Biochemist: The target is barrier-to-autointegration factor A: MSSTSQKHRDFVAEPMGEKSVQCLAGIGEALGHRLEEKGFDKAYVVLGQFLVLKKDEELFKEWLKDICSANAKQSRDCYGCLKEWCDAFL

The starting antibody Fv, numbered sequentially along each chain, is: VH: QVQLQQSGPRLVRPSQTLSLTCAISGDSISKSGAWWSWIRQSPSRGLEWLGRTYVSSMIYNYYAVSVKSRITVNPDTSRNQFTLQLNSVTPEDTALYYCARSGGEGLSPMAFYYWGQGTLVTVSS VL: QSALTQPASVSGSPGQSITISCTGTSSDIEDVYGVSWYQQHPDKAPKVLLYDDSKRASGVSSRFSGSKSGNTASLTISGLQAEDQADYHCSSFLRGQRFVFGGGTKLTVL

Predicted complex (target, then binder):
């Protein structure tokens, strides 16, 4: 059984460009809309926050839970997606 | 309609540099989402991905571990082409070389949808 | 040496189904960005059939299907036709933004 989703694999396979926040692993329609309402409509805006938090796993997952009510799995998936993307492209 | 046209010498001596060019028509080398690769094929090793480049505000290059110390893939936006440069070749580098594109226009970046015609390069004294 | 192992050859009769395997390590097959399959006729460049393990490329017949279980990816061709006689290659898009290919399988349609 794979430990990564197809959404994760699609996201980390290329530079993110202008992709919607909903392209991030763990961020479905509901979380995406909550993030969009707070101004986080593009994946790169969420990346910005991730970088401000210095890629810290616990701080980022806590922020994501606070900003859009992400559960533990959603937070873990989004963190892993961004970390792997950064390892490839930053 | 995207087309990839290859050019370059067919005979290279051991220890020299193999240089091939892939000219792109029907789309730009900087097409959003498009990756440009070199892949070679030999009877003994089959298909072997060598490296790829992505052209945007930055250039991203990734190379196969087996050739990383000898390979350069260079995009040229003004000529809409990209080149393979493989240094210090040996007879084991004899192969049919392809350029290929993955991604672009919503296509998966993980699959090679467009291929050049192939160039058979022989490395021999 | 290919990172992915495929049988050197397989054969089948028109109308039958055949399956071509592609086996590797967890890092080469299971925990990767995706497995793709290519068909290559003599003297031609490869043509993509499947990507992301099981998704068909545009214009590819539904007779071609793919799956992955553990460290083995599989291409199944149903309703074999004479034009299916070709070489078939698997490819894996690895973590670290690299690709590896299998050694290829020659399919003969008898």

Structural biologist: Nothing here is measured; the structures and all effects on binding are computed predictions.

Biochemist: Is heavy-chain Y60I with light-chain I29V an upgrade?

Structural biologist: Yes, a predicted upgrade, and both edits carry forward. In CDR-H2, Tyr60 rests against target Pro15 and Phe89, which the smaller Ile only grazes. Light-chain position 29 has no steady contact before or after. Heavy-chain Met110 gains packing against target Arg9, while heavy-chain Tyr62 loses it against Phe89. Neither edit can be credited alone.

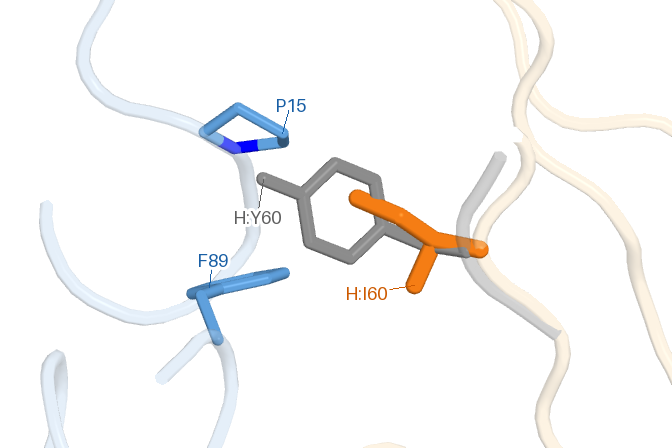
Heavy-chain Y60I beside target Pro15 and Phe89, with the old side chain gray, the new one orange and target residues blue. The close-ups each come from a single predicted structure, whose polar contacts are dashed; the text goes by what most predictions agree on, which may be fewer bonds.

Biochemist: Is light-chain Y33N a favorable change for binding?

Structural biologist: No, it is predicted to be very unfavorable. Tyr33, in CDR-L1, lies against target Arg9, Val12 and Glu84, and hydrogen-bonds to that glutamate. The mutant cannot be placed reliably on the target. Asn is probably too short to span those helical residues.

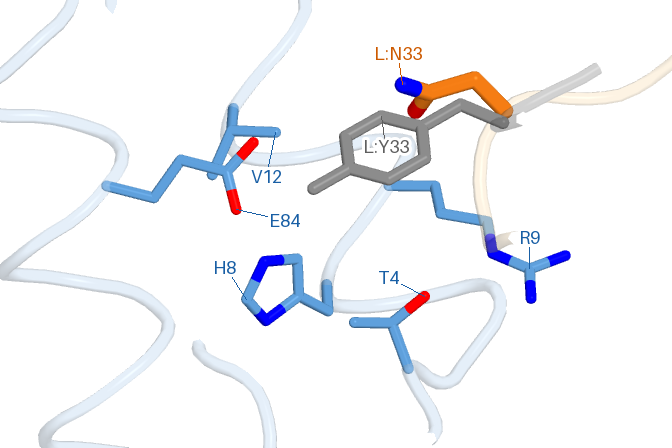
Light-chain Y33N overlaid on the earlier pose, with target Thr4, His8, Arg9, Val12 and Glu84.

Biochemist: Does heavy-chain I60L weaken or strengthen the association?

Structural biologist: It greatly weakens the modelled association. Ile60 only brushes target Pro15 and Phe89, yet with Leu the binding arrangement becomes uncertain. Side-chain branching may matter, but such light contacts do not explain so large a loss.

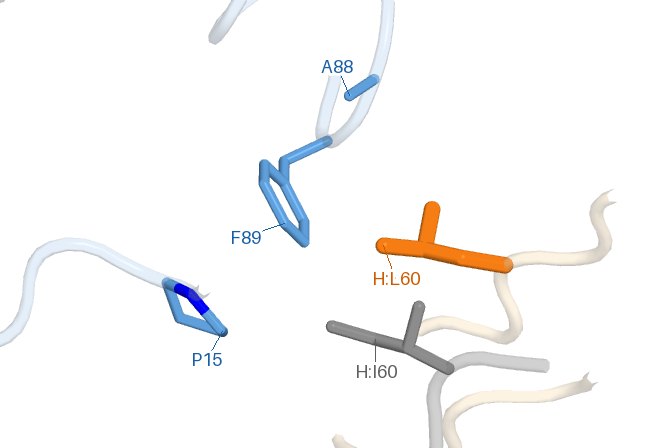
Heavy-chain I60L near target Pro15, Ala88 and Phe89.

Biochemist: What is the impact of light-chain Q97F on binding strength?

Structural biologist: Predicted strength falls sharply. Gln97, in CDR-L3, hydrogen-bonds to the backbone of target Val12 and sits against target Ala88. Phe adds bulk and has no polar group to offer that backbone, which may be why no dependable complex emerges.

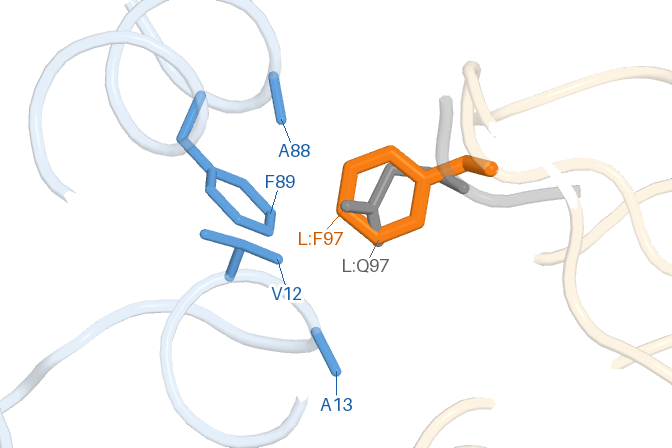
Light-chain Q97F overlaid on the earlier pose, with target Val12, Ala13, Ala88 and Phe89.

Biochemist: Does heavy-chain M110L give better affinity than the running best?

Structural biologist: No, much poorer predicted affinity. Met110, in CDR-H3, nestles against target Arg9 and Ala13, and the mutant's placement is unresolved. Leu is also hydrophobic, but its shorter, branched shape may not follow the helix surface as flexible Met can.

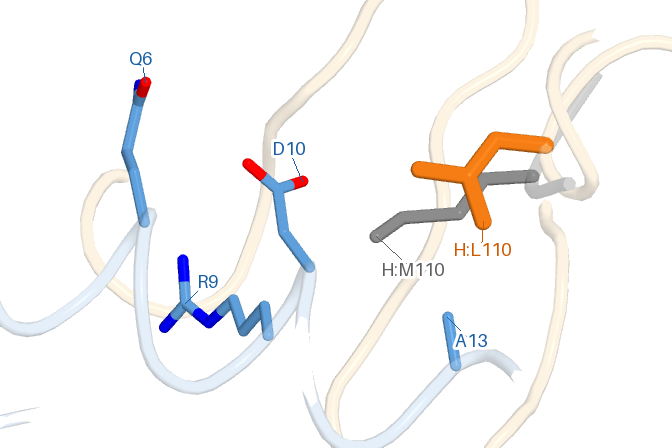
Heavy-chain M110L near target Gln6, Arg9, Asp10 and Ala13.

Biochemist: Is the heavy-chain Y54N mutant going to bind worse?

Structural biologist: Yes, it is expected to bind far worse. Tyr54, in CDR-H2, leans on Pro15 in a target loop. Aromatic faces pair well with proline rings, and Asn presumably gives up that fit, though its own contacts cannot be read with confidence.

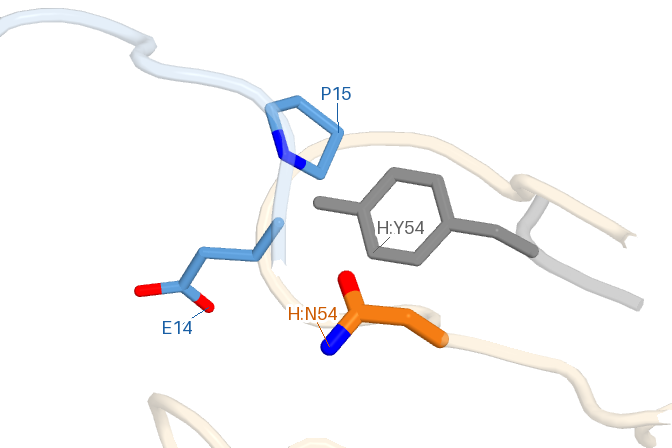
Heavy-chain Y54N beside target Glu14 and Pro15.

Biochemist: Is light-chain Q97M an upgrade?

Structural biologist: No, a large predicted downgrade, with no settled binding mode. Met is close to Gln in size and flexibility but cannot donate a side-chain hydrogen bond to the backbone of target Val12. That suggests the amide itself matters here.

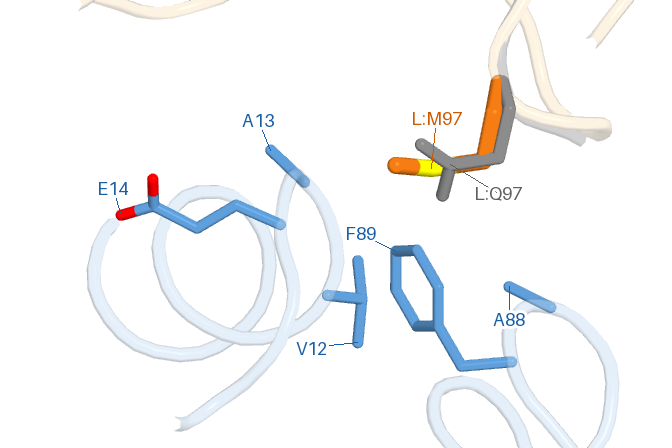
Light-chain Q97M overlaid on the earlier pose, with target Val12, Ala13, Glu14, Ala88 and Phe89.

Biochemist: Would light-chain Y33H be favorable?

Structural biologist: No, it is computed to be strongly unfavorable, and the complex is poorly defined. His keeps a ring, but a smaller and more polar one. It probably cannot cover target Arg9 and Val12 while reaching Glu84 as Tyr does.

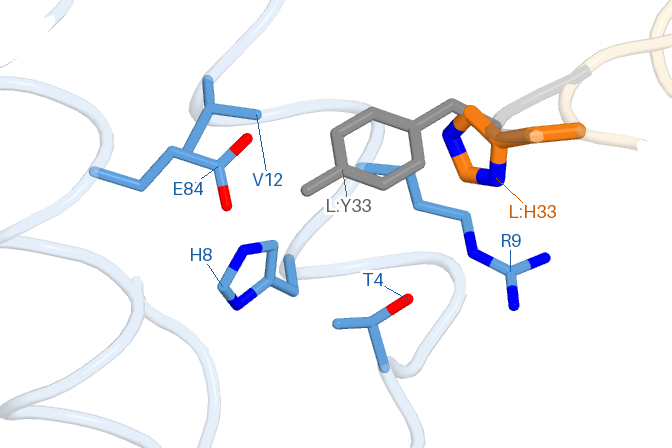
Light-chain Y33H overlaid on the earlier pose, with target Thr4, His8, Arg9, Val12 and Glu84.

Biochemist: Does heavy-chain Y54W weaken or strengthen the association?

Structural biologist: It strengthens the predicted association and joins the running best. Trp keeps the contact with target Pro15 and extends to Glu14, while heavy-chain Trp35 gains a hydrogen bond to the backbone of target Ala13. The broader ring seems to cover this loop more fully.

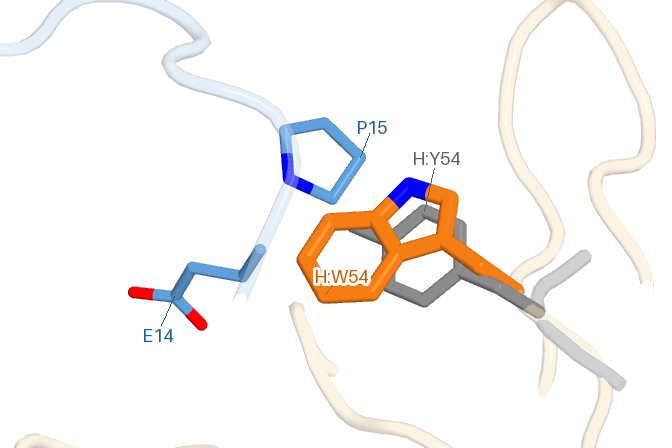
Heavy-chain Y54W beside target Glu14 and Pro15.

Biochemist: How does light-chain D52Y affect binding strength?

Structural biologist: Computed strength drops steeply. Asp52, in CDR-L2, hydrogen-bonds to target Gln6 but sits near the like charge of target Asp10. Tyr instead bonds to Asp10 and lies against Gln6, Arg9 and Asp10, which looks attractive locally. Elsewhere, however, heavy-chain Pro109 and Met110 lose their packing against target Glu14 and Ala13 respectively, as does light-chain Arg95 against Glu84. The larger residue may unseat the rest of the interface.

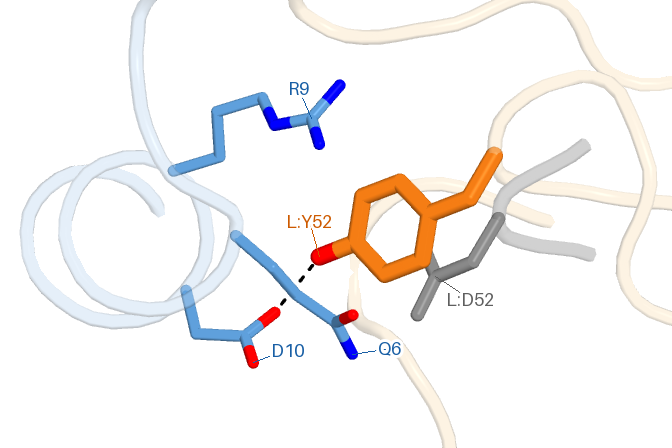
Light-chain D52Y beside target Gln6, Arg9 and Asp10.

Biochemist: Does light-chain Y33D improve on the running best's affinity?

Structural biologist: No, expected affinity is far poorer, and the antibody finds no convincing position. Asp removes the ring that covers target Arg9 and Val12, and would put a negative charge near target Glu84. Any attraction to Arg9 apparently fails to compensate.

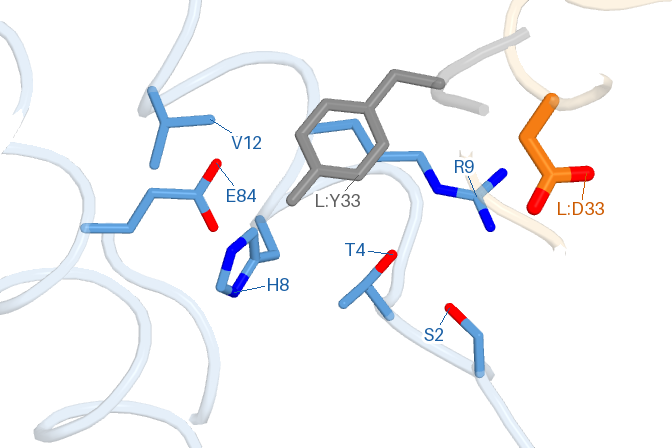
Light-chain Y33D overlaid on the earlier pose, with target Ser2, Thr4, His8, Arg9, Val12 and Glu84.

Biochemist: Will the light-chain R95Q mutant bind worse?

Structural biologist: Yes, far worse in the prediction. Arg95, in CDR-L3, lies against target Glu84 and forms a salt bridge with it, whereas Gln hardly reaches it. Losing length and positive charge is a plausible cause.

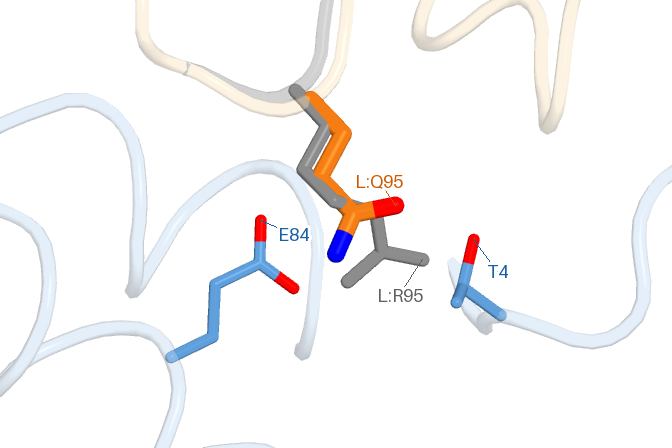
Light-chain R95Q near target Thr4 and Glu84.

Biochemist: Is light-chain Y33P together with light-chain R95Q an upgrade?

Structural biologist: No, a severe modelled downgrade, with no trustworthy geometry. The edits remove the side chains that hydrogen-bond and salt-bridge to target Glu84, and Pro may also distort CDR-L1. R95Q is already harmful alone, so the proline's share is unclear.

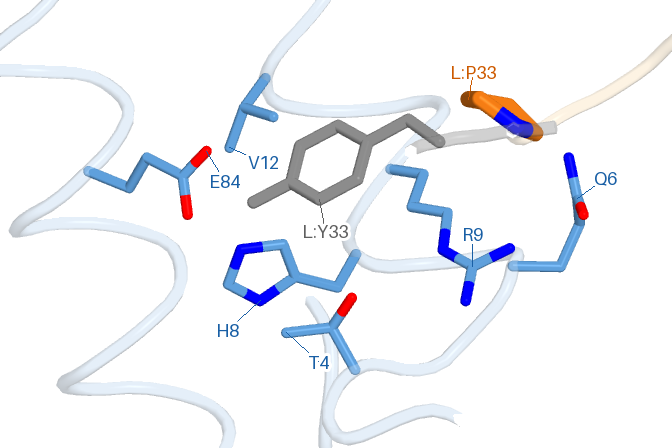
Light-chain Y33P with target Thr4, Gln6, His8, Arg9, Val12 and Glu84.

Biochemist: Is light-chain V32Y a favorable change?

Structural biologist: Yes, it is predicted to be favorable and becomes part of the running best. Both Val and Tyr at this CDR-L1 position merely skim target Arg9. Light-chain Glu30 gains a hydrogen bond to target Ser3, while light-chain Arg95 loses its packing and salt bridge with Glu84. These contacts do not clearly explain the gain, and they suggest that bridge is dispensable in some settings.

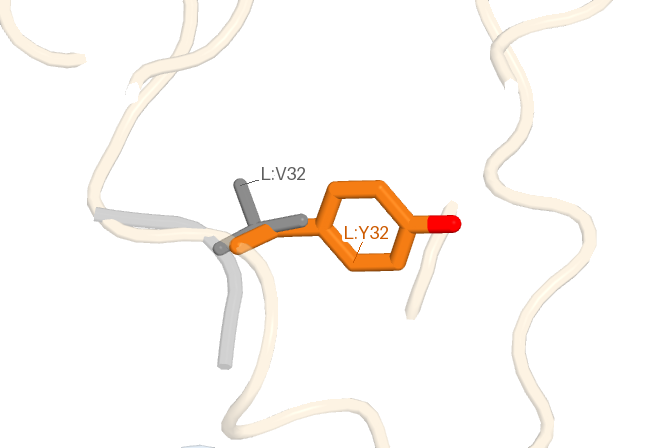
Light-chain V32Y, with no target residue close enough to be drawn.

Biochemist: Do heavy-chain W54Y and light-chain S54N together weaken or strengthen the association?

Structural biologist: They are predicted to weaken it greatly. Heavy-chain Tyr54 keeps target Pro15 but lets go of Glu14, and heavy-chain Trp35 loses both Glu14 and its bond to the Ala13 backbone. Light-chain position 54 makes no lasting contact either way, while light-chain Glu30 switches from target Ser3 to the Thr4 backbone. The earlier Y54W result points toward the lost Trp, but S54N may contribute.

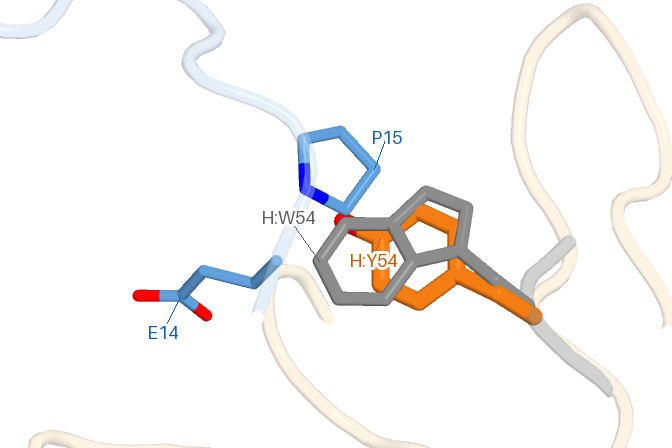
Heavy-chain W54Y beside target Glu14 and Pro15.

Biochemist: What does heavy-chain M110A do to binding strength?

Structural biologist: Expected strength decreases drastically, and the docking becomes uncertain. Ala removes most of the side chain that meets target Arg9 and Ala13. Taken with Leu, this suggests the site needs the reach of Met.

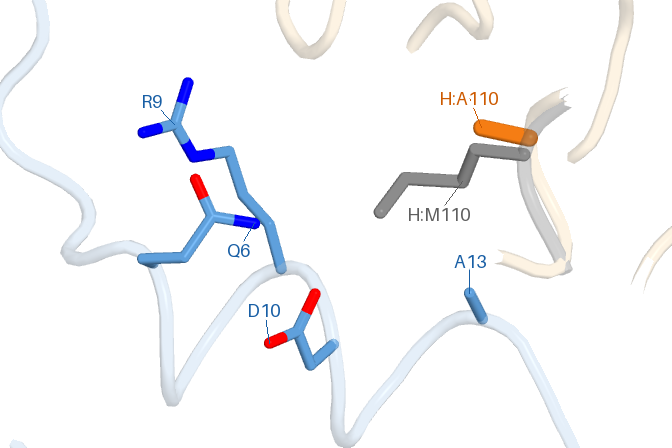
Heavy-chain M110A overlaid on the earlier pose, with target Gln6, Arg9, Asp10 and Ala13.

Biochemist: Does heavy-chain W54Y with light-chain Q97L give better affinity than the running best?

Structural biologist: No, much poorer computed affinity, without a reliable bound structure. Tyr offers less surface than Trp to target Glu14 and Pro15, and Leu has no amide for the backbone of target Val12. Either could hurt, and this mutant does not separate them.

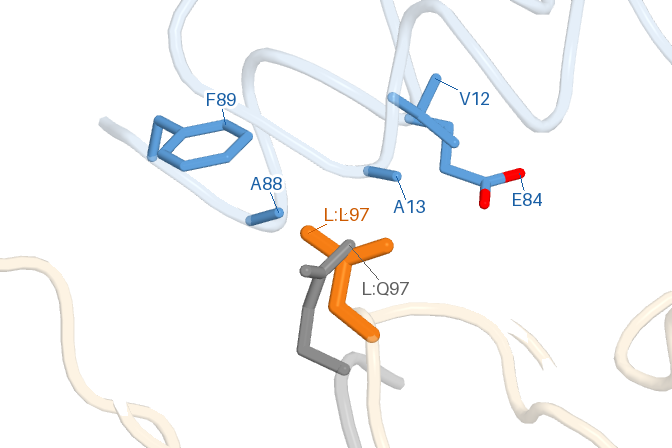
Light-chain Q97L with target Val12, Ala13, Glu84, Ala88 and Phe89.

Biochemist: Is the mutant with light-chain Y33A and D52M going to bind worse?

Structural biologist: Yes, it is modelled as far worse. Ala33 keeps only a glancing contact with target Arg9, losing Val12 and Glu84. Met52 still touches target Gln6 but drops the hydrogen bond. Heavy-chain Met110 loses target Ala13, and light-chain Glu30 its bond to Ser3. The salt bridge from light-chain Arg95 to Glu84 returns without rescuing the mutant. The missing ring is a likely cause, though neither edit is isolated.

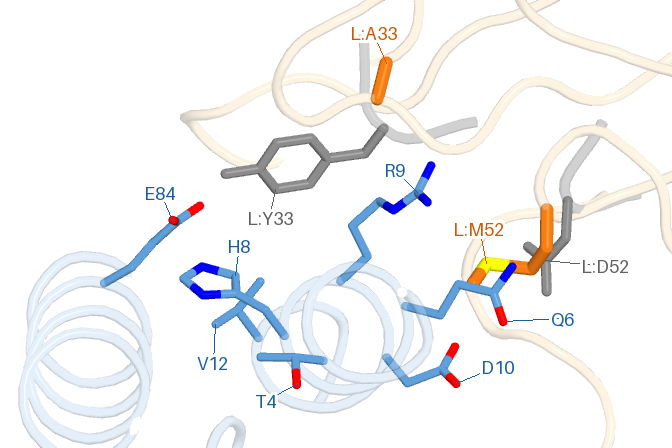
Light-chain Y33A and D52M with target Thr4, Gln6, His8, Arg9, Asp10, Val12 and Glu84.

Biochemist: Which design is best overall?

Structural biologist: The one carrying heavy-chain Y54W and Y60I with light-chain I29V and V32Y. It ranks far above the start, with a confidently predicted interface: VH: QVQLQQSGPRLVRPSQTLSLTCAISGDSISKSGAWWSWIRQSPSRGLEWLGRTWVSSMIINYYAVSVKSRITVNPDTSRNQFTLQLNSVTPEDTALYYCARSGGEGLSPMAFYYWGQGTLVTVSS VL: QSALTQPASVSGSPGQSITISCTGTSSDVEDYYGVSWYQQHPDKAPKVLLYDDSKRASGVSSRFSGSKSGNTASLTISGLQAEDQADYHCSSFLRGQRFVFGGGTKLTVL

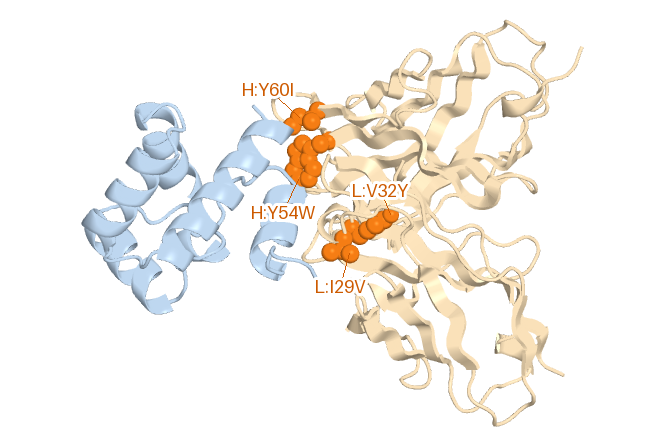
The whole final complex, with the target pale blue, the binder pale orange and side chains that differ from the start as orange spheres.

Biochemist: What does this target want from a binder?

Structural biologist: Against the target's helices, the predictions favor light-chain Tyr33, whose ring covers Arg9 and Val12 while it hydrogen-bonds to Glu84, and a long, flexible heavy-chain Met110 against Arg9 and Ala13. Over target Glu14 and Pro15 they favor a broad aromatic, heavy-chain Trp54, and beside Phe89 they prefer Ile to Leu at heavy-chain position 60.

The favored design also hydrogen-bonds to the target's backbone, through light-chain Gln97 at Val12, heavy-chain Trp35 at Ala13 and heavy-chain Tyr62 at Ala88. In the light chain, Tyr is preferred to Val at 32 for unclear reasons, and Arg to Gln at 95, although the best design lacks that salt bridge.

The predictions argue against shrinking the contacting aromatics, shortening heavy-chain Met110, making light-chain Gln97 hydrophobic, or replacing light-chain Asp52 with something bulky, even though it sits near the negative charge of target Asp10.